Swapping side chains in a 74-residue minibinder against a bacterial arginine phosphatase

The target is the low molecular weight protein arginine phosphatase from Halalkalibacter oceani, possibly one domain of it.

Target sequence: MDEQELIALSKKKILFVCTGNTCRSPMAEALLRSRAADVEVKSAGIHALPSMPASDGTRAILEEKAIAPDHTSQAVSADLLTWADLVLTMTRSHKEAIQLLFPETSEHVHTLKEFVDDESEEVDIADPIGGSLEDYRQTAKEIERCLDKLTHKLANL

Starting binder sequence: SMRAQIREYQREIAGLQGRIRDAQRQIARVQNSPDPGSAASQAELSRLYDEIGALQEEIVDADLQILRLRKALQ

The predicted pose of the binder on its target:
Amino acid sequence: MDEQELIALSKKKILFVCTGNTCRSPMAEALLRSRAADVEVKSAGIHALPSMPASDGTRAILEEKAIAPDHTSQAVSADLLTWADLVLTMTRSHKEAIQLLFPETSEHVHTLKEFVDDESEEVDIADPIGGSLEDYRQTAKEIERCLDKLTHKLANL
Amino acid sequence: SMRAQIREYQREIAGLQGRIRDAQRQIARVQNSPDPGSAASQAELSRLYDEIGALQEEIVDADLQILRLRKALQ
């Protein structure tokens, strides 16, 4: 391949964001990575504690799908926002918080549902924390529906 | 005043962060106990992780209130 073809095939860099980076955003990261080999994916949390594993529920769901639940939490930073071509938050409140904390590096921040033009009445991805494994399954199904739309949208860029 | 409200939210956030640190210390104690895999230990870890998650959400809410107050002061 020549240099122009390699540039056209450059991986899109996607950052998923939730609050703690242990439930929703690690789930989204792992699920997108398993679906699309041509993207580079990370996740972060607005108030994440460093080096936390994914929650037990998120790990269980990923294991059911034969995806290794290898995750270490990290906080949103200016470096991560600059690294990302696209930042996708789980909720509107996450988007607003990034705009507050990083006003000069937040032009490419959207909620996941907004970016994929999801037609559901719920604009936020539900937080399964404190819930049952079935609550985590429902969150995973919601995320997967959005990721199917996302991969289609990214293929047309 | 709006500035006094901002300071009160900042104090709330500091308190919530302290409670998170306390919960992290409790998690470490359970993880270093003789049988961290026991049903009792796992139930306590689950409770502590849920508590941290709830505290983190309270911090996000307080941060957003500070944003709204600061924009109103412009």

Everything below, structures and outcomes alike, comes from computer prediction; no binding was measured.

1. The first design made one swap in the starting binder, which was the parent (the best design so far) at this point: glutamine 42 to leucine. Its predicted affinity fell, so the parent stayed as it was. Gln42 sits in the binder's second helix, where it made only slight contact with the target's Asp56. With leucine there, the model could not settle on a reliable placement of the binder, so there are no new contacts to compare. A plausible reason is that an oily side chain gains little beside a charged aspartate, whereas a polar one is at ease there.

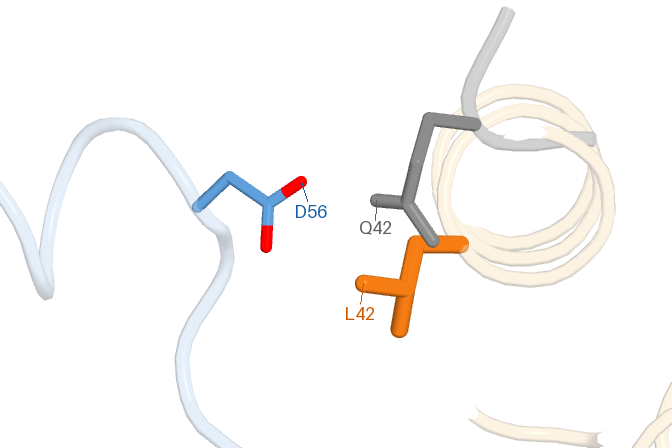
Close-up of glutamine 42 to leucine, with the target's Asp56 in blue, the old side chain in gray and the new one in orange. Each close-up shows one of several predicted models, with close polar atoms joined by dashes; only those that persist from model to model count as bonds in the text.

2. Next came glutamate 57 to serine, in the same helix. This design scored below the parent and was dropped. In the parent, Glu57 had a hydrogen bond and close contact with the target's Thr19, plus a salt bridge with the target's Arg24. It also sat near the target's Asp127, a like charge that should count against it. No trustworthy pose came back for the serine version. Serine is short and uncharged, so it cannot form the salt bridge with Arg24, and that loss probably outweighed any relief from Asp127.

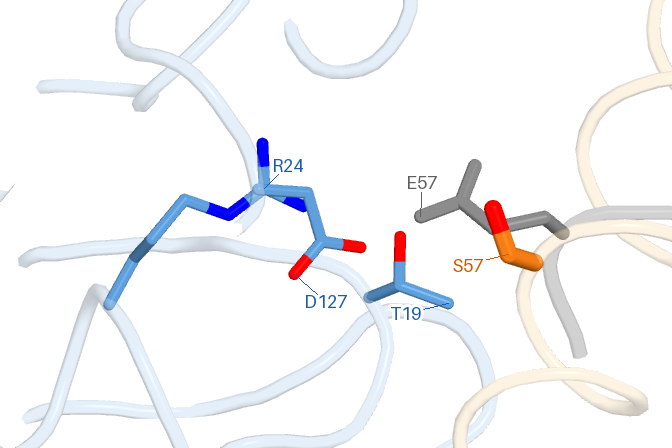
Close-up of glutamate 57 to serine, with the target's Thr19, Arg24 and Asp127.

3. Leucine 67 to tryptophan was the third swap, near the end of the second helix. Predicted affinity fell again, and the parent was unchanged. Leu67 had been resting against the target's Leu100, one oily side chain on another. Tryptophan is also largely oily, so polarity alone is a poor explanation. Its much greater bulk may not have fitted, but the binder's placement was too uncertain to show this.

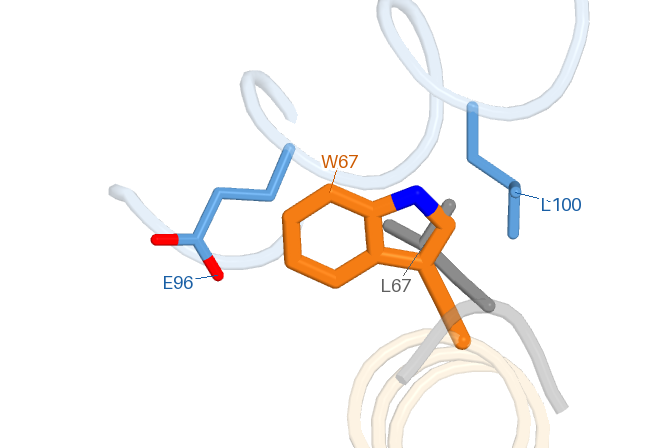
Close-up of leucine 67 to tryptophan, with the target's Glu96 and Leu100.

4. Aspartate 63 to phenylalanine, one helical turn before Leu67, scored above the parent and became the new parent. Asp63 had a hydrogen bond to the target's His47. Phe63 gave that up and lay against the target's Leu101 instead. Away from the swap, binder Gln24 lost its contact with the target's Leu49. The likely gain is that a large, oily ring suits a leucine better than a charged aspartate does, and here that seems to have been worth more than one hydrogen bond.

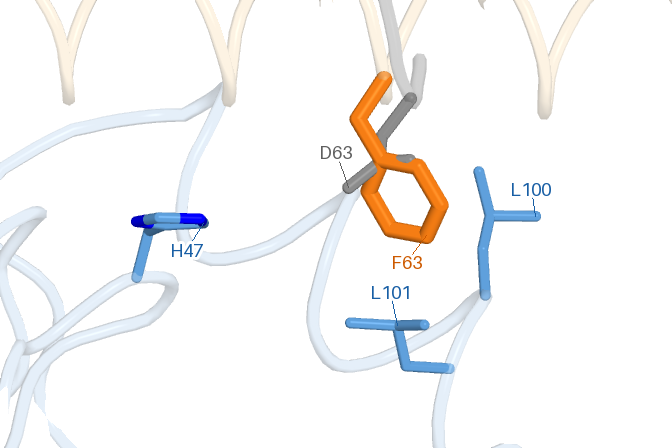
Close-up of aspartate 63 to phenylalanine, with the target's His47, Leu100 and Leu101.

5. With Phe63 in place, position 67 was changed once more, this time leucine 67 to tyrosine. The design scored far below the parent and went no further. Leu67 was now touching both Leu100 and Leu101 of the target. The tyrosine version gave no dependable pose, so its contacts cannot be read. Tyrosine, like tryptophan, is bulkier than leucine and carries a polar group, and either feature could be a poor match for this leucine-lined spot.

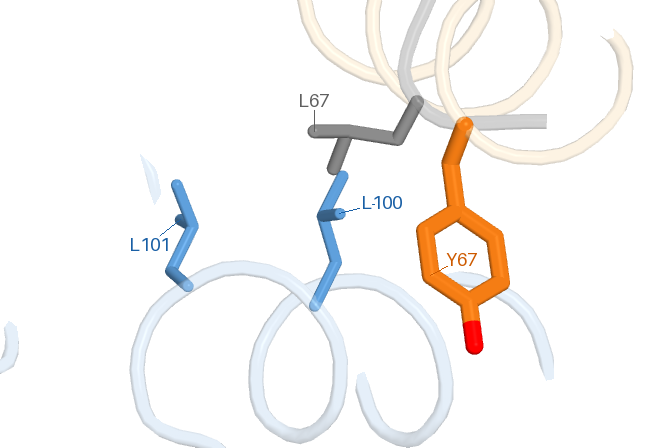
Close-up of leucine 67 to tyrosine, with the target's Leu100 and Leu101.

6. Alanine 54 to phenylalanine came next, earlier in the second helix. Predicted affinity rose, and the swap was carried forward alongside Phe63. Ala54 had made no lasting contact with the target. Phe54 reached the target's Ile129 and Gly130 and lay against both. The inference is simple: a small side chain left this patch unused, and a large oily one could cover it.

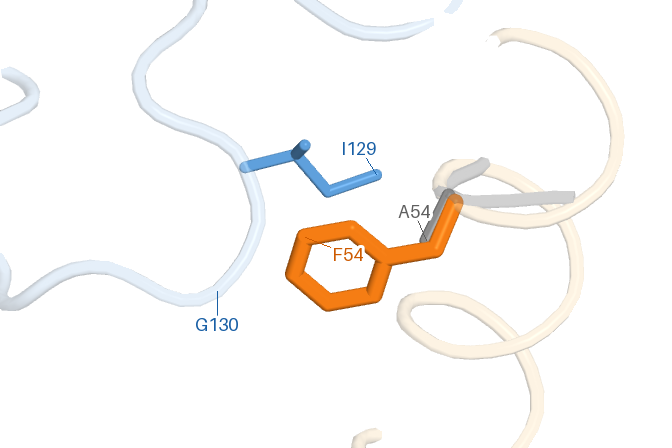
Close-up of alanine 54 to phenylalanine, with the target's Ile129 and Gly130.

7. Valine 60 to phenylalanine followed, in the middle of the helix's target-facing side. This design scored far above the parent and took its place. Val60 had touched the target's Thr19 and Ile46. Phe60 held on to both and added His47, Ser93, His94 and Ala97. Binder Phe63 also gained contact with His47. The larger aromatic side chain probably filled space that valine was too small to reach.

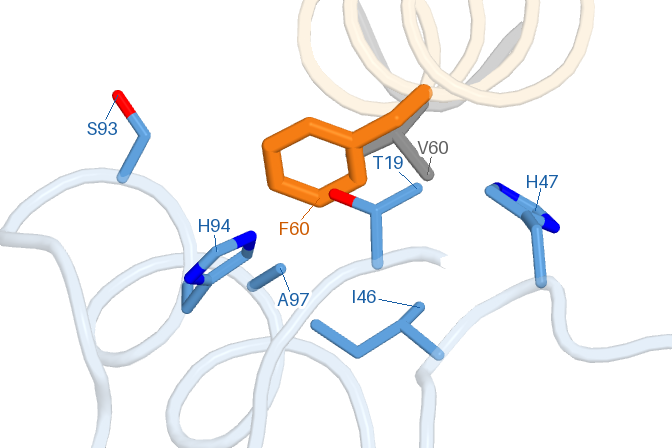
Close-up of valine 60 to phenylalanine, with the target's Thr19, Ile46, His47, Ser93, His94 and Ala97.

8. The neighboring residue was then changed, isoleucine 59 to lysine. The result was about level with the parent, which was retained. Ile59 had lain against the target's His47, and Lys59 did the same. Elsewhere, binder Gln24 regained contact with Leu49, while binder Phe60 lost its contact with His47. Lysine has a long carbon chain beneath its charge, which may be why it could stand in for isoleucine against the histidine.

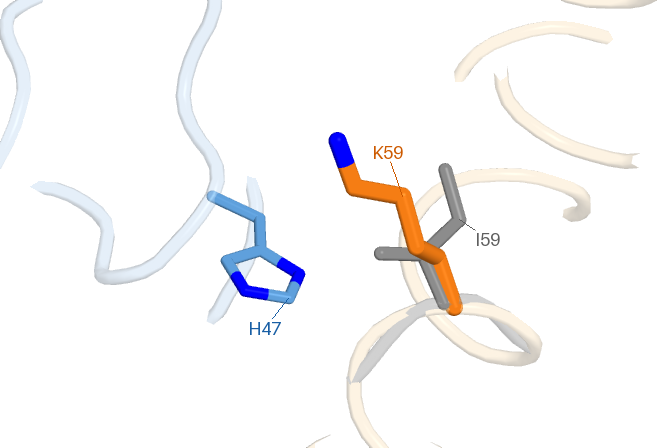
Close-up of isoleucine 59 to lysine, with the target's His47.

9. Phenylalanine 60 to tyrosine tested a close relative of the new aromatic residue. It scored below the parent and was set aside, even though the contacts looked richer. Tyr60 touched all six target residues that Phe60 had touched, and added hydrogen bonds to Ser93 and to the backbone of Ser93 and His94. The one listed loss was binder Leu64's contact with Ser93. Tyrosine's extra hydroxyl is polar, and the cost of stripping water from it may have exceeded what the new hydrogen bonds returned. The contacts alone do not explain the drop.

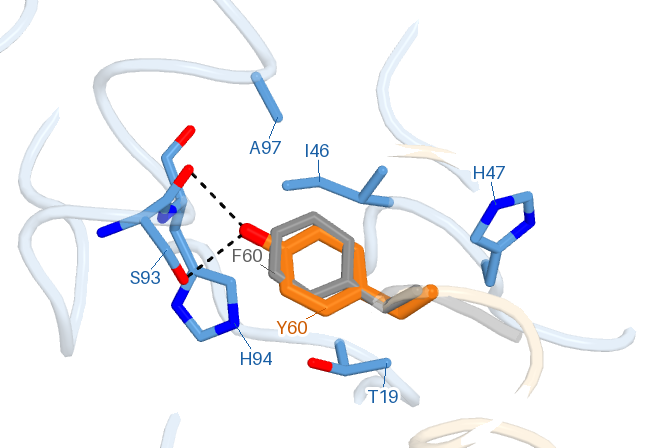
Close-up of phenylalanine 60 to tyrosine, with the target's Thr19, Ile46, His47, Ser93, His94 and Ala97.

10. Aspartate 50 to asparagine, near the start of the second helix, made no real difference to predicted affinity, and the parent stood. Asp50 touched the target's Ile129, and so did Asn50. Two contacts elsewhere disappeared: binder Ser46's hydrogen bond to the target's Asp56, and binder Ile52's contact with the target's Met52. Asparagine is nearly the same size as aspartate but uncharged, so the negative charge seems to matter little here.

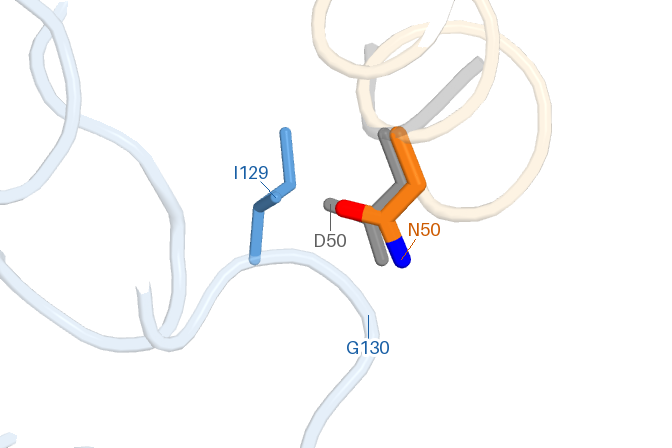
Close-up of aspartate 50 to asparagine, with the target's Ile129 and Gly130.

11. Serine 46 to asparagine came out roughly equal to the parent and was not adopted. Ser46 had a hydrogen bond to the target's Asp56. Asn46 still lay against Asp56, but without that bond. Perhaps the larger side chain's added contact made up for the lost bond.

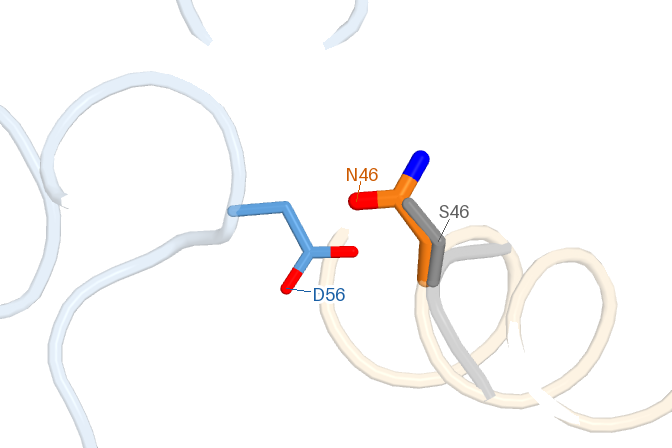
Close-up of serine 46 to asparagine, with the target's Asp56.

12. Position 60 was revisited with phenylalanine 60 to threonine. Predicted affinity fell, and Phe60 remained in the parent. All six of the phenylalanine's packing contacts went, leaving Thr60 with a hydrogen bond to the target's His47. Binder Ile52 also lost its contact with Met52. Threonine is small and partly polar, so it probably left empty the space that the aromatic ring had occupied.

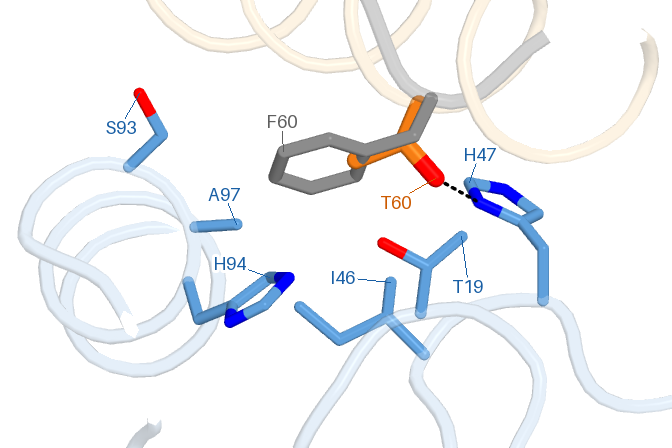
Close-up of phenylalanine 60 to threonine, with the target's Thr19, Ile46, His47, Ser93, His94 and Ala97.

13. Tyrosine 49 to lysine matched the parent closely, with no gain to carry forward. Tyr49 had been lying against the target's Met52 and Pro53. Lys49 made only light contact with Pro53, Asp56 and Ile129, and binder Ile52 again came away from Met52. On contacts alone a drop would have been reasonable. Lysine's positive charge near Asp56 may have offset the loss, though no salt bridge was predicted.

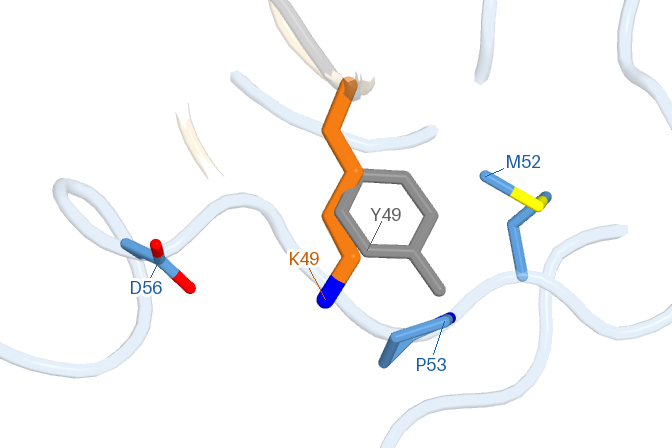
Close-up of tyrosine 49 to lysine, with the target's Met52, Pro53 and Asp56.

14. Glutamine 56 to leucine also left predicted affinity about where it was, and the parent was unchanged. Gln56 had a hydrogen bond to the backbone of the target's His47. Leu56 lost that bond but lay against the same histidine. In the first helix, binder Ile20 lost its contact with Leu49. It looks like an even trade, one polar interaction for one oily contact.

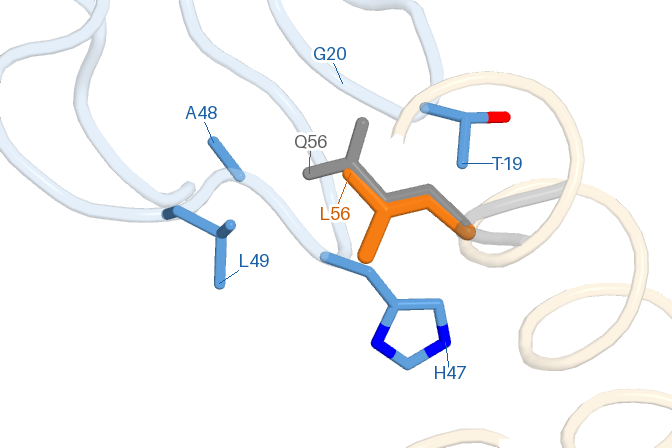
Close-up of glutamine 56 to leucine, with the target's Thr19, Gly20, His47, Ala48 and Leu49.

15. Serine 46 to valine was a second try at that position, and it too was on a par with the parent, which was kept. The hydrogen bond to the target's Asp56 vanished, and Val46 simply rested against the aspartate. Since asparagine and valine both lacked the bond without a clear penalty, that bond probably contributes little.

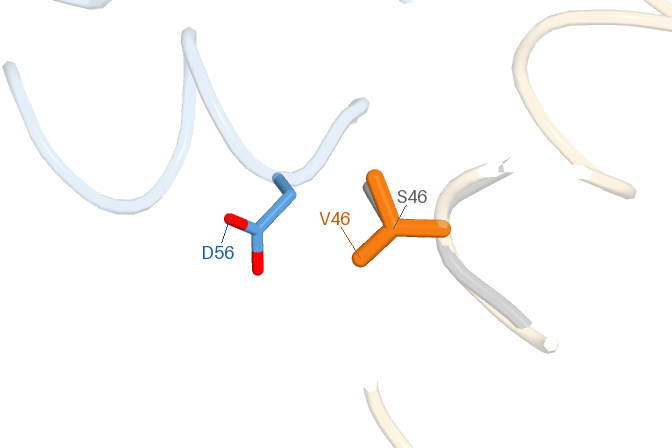
Close-up of serine 46 to valine, with the target's Asp56.

16. Glutamine 24 to methionine moved to the first helix, and the design was again nearly indistinguishable from the parent. Gln24 had only brushed the target's Leu49, whereas Met24 lay against the target's Met52. Methionine is oily and flexible enough to make that contact, but one contact at this spot appears to add little.

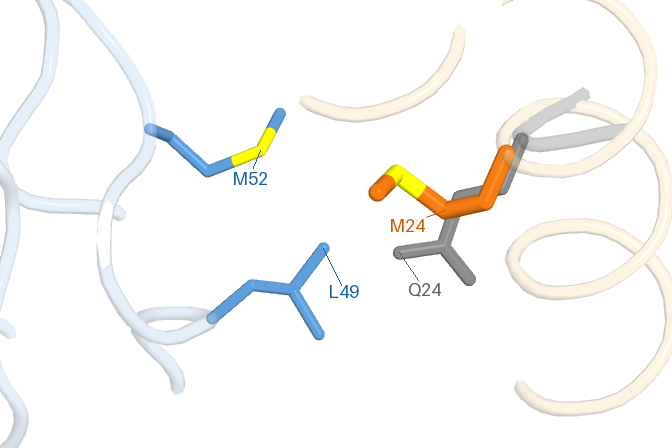
Close-up of glutamine 24 to methionine, with the target's Leu49 and Met52.

The best design overall was therefore the parent established by valine 60 to phenylalanine. It carries three swaps, Phe54, Phe60 and Phe63, and its predicted affinity is far above that of the starting binder.

Final binder sequence: SMRAQIREYQREIAGLQGRIRDAQRQIARVQNSPDPGSAASQAELSRLYDEIGFLQEEIFDAFLQILRLRKALQ

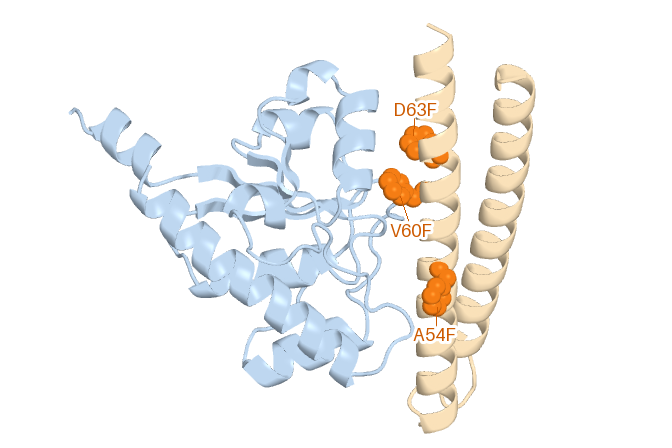
The whole final complex, with the target in pale blue, the binder in pale orange and the side chains that differ from the start as orange spheres.

What this target wants from a binder, as far as the predictions go, is one helix with a largely oily face and a few well-placed charges. Position 60 matters most among those tested. The predictions favor phenylalanine there, against Thr19, Ile46, His47, Ser93, His94 and Ala97; valine and threonine are too small, and tyrosine fell short despite its extra hydrogen bonds. Phenylalanine is also favored at 54, against Ile129 and Gly130, and at 63, by Leu101 and His47, though no other replacements were tried at either position.

At 67, leucine is the safer choice beside Leu100 and Leu101, since both larger aromatics did worse. Glutamate at 57 looks worth keeping for Thr19 and Arg24, as does a polar residue at 42 near Asp56, though each rests on a single swap with no reliable pose. Leu64, and Arg68 with its salt bridge to Glu96, also belong to the predicted interface but were never tested.

Positions 24, 46, 49, 50, 56 and 59 tolerated the changes tried, so they are reasonable places to adjust other properties. The main things to avoid are small or polar side chains where Phe60 sits, oversized ones at 67, and counting hydrogen bonds as if each must raise affinity.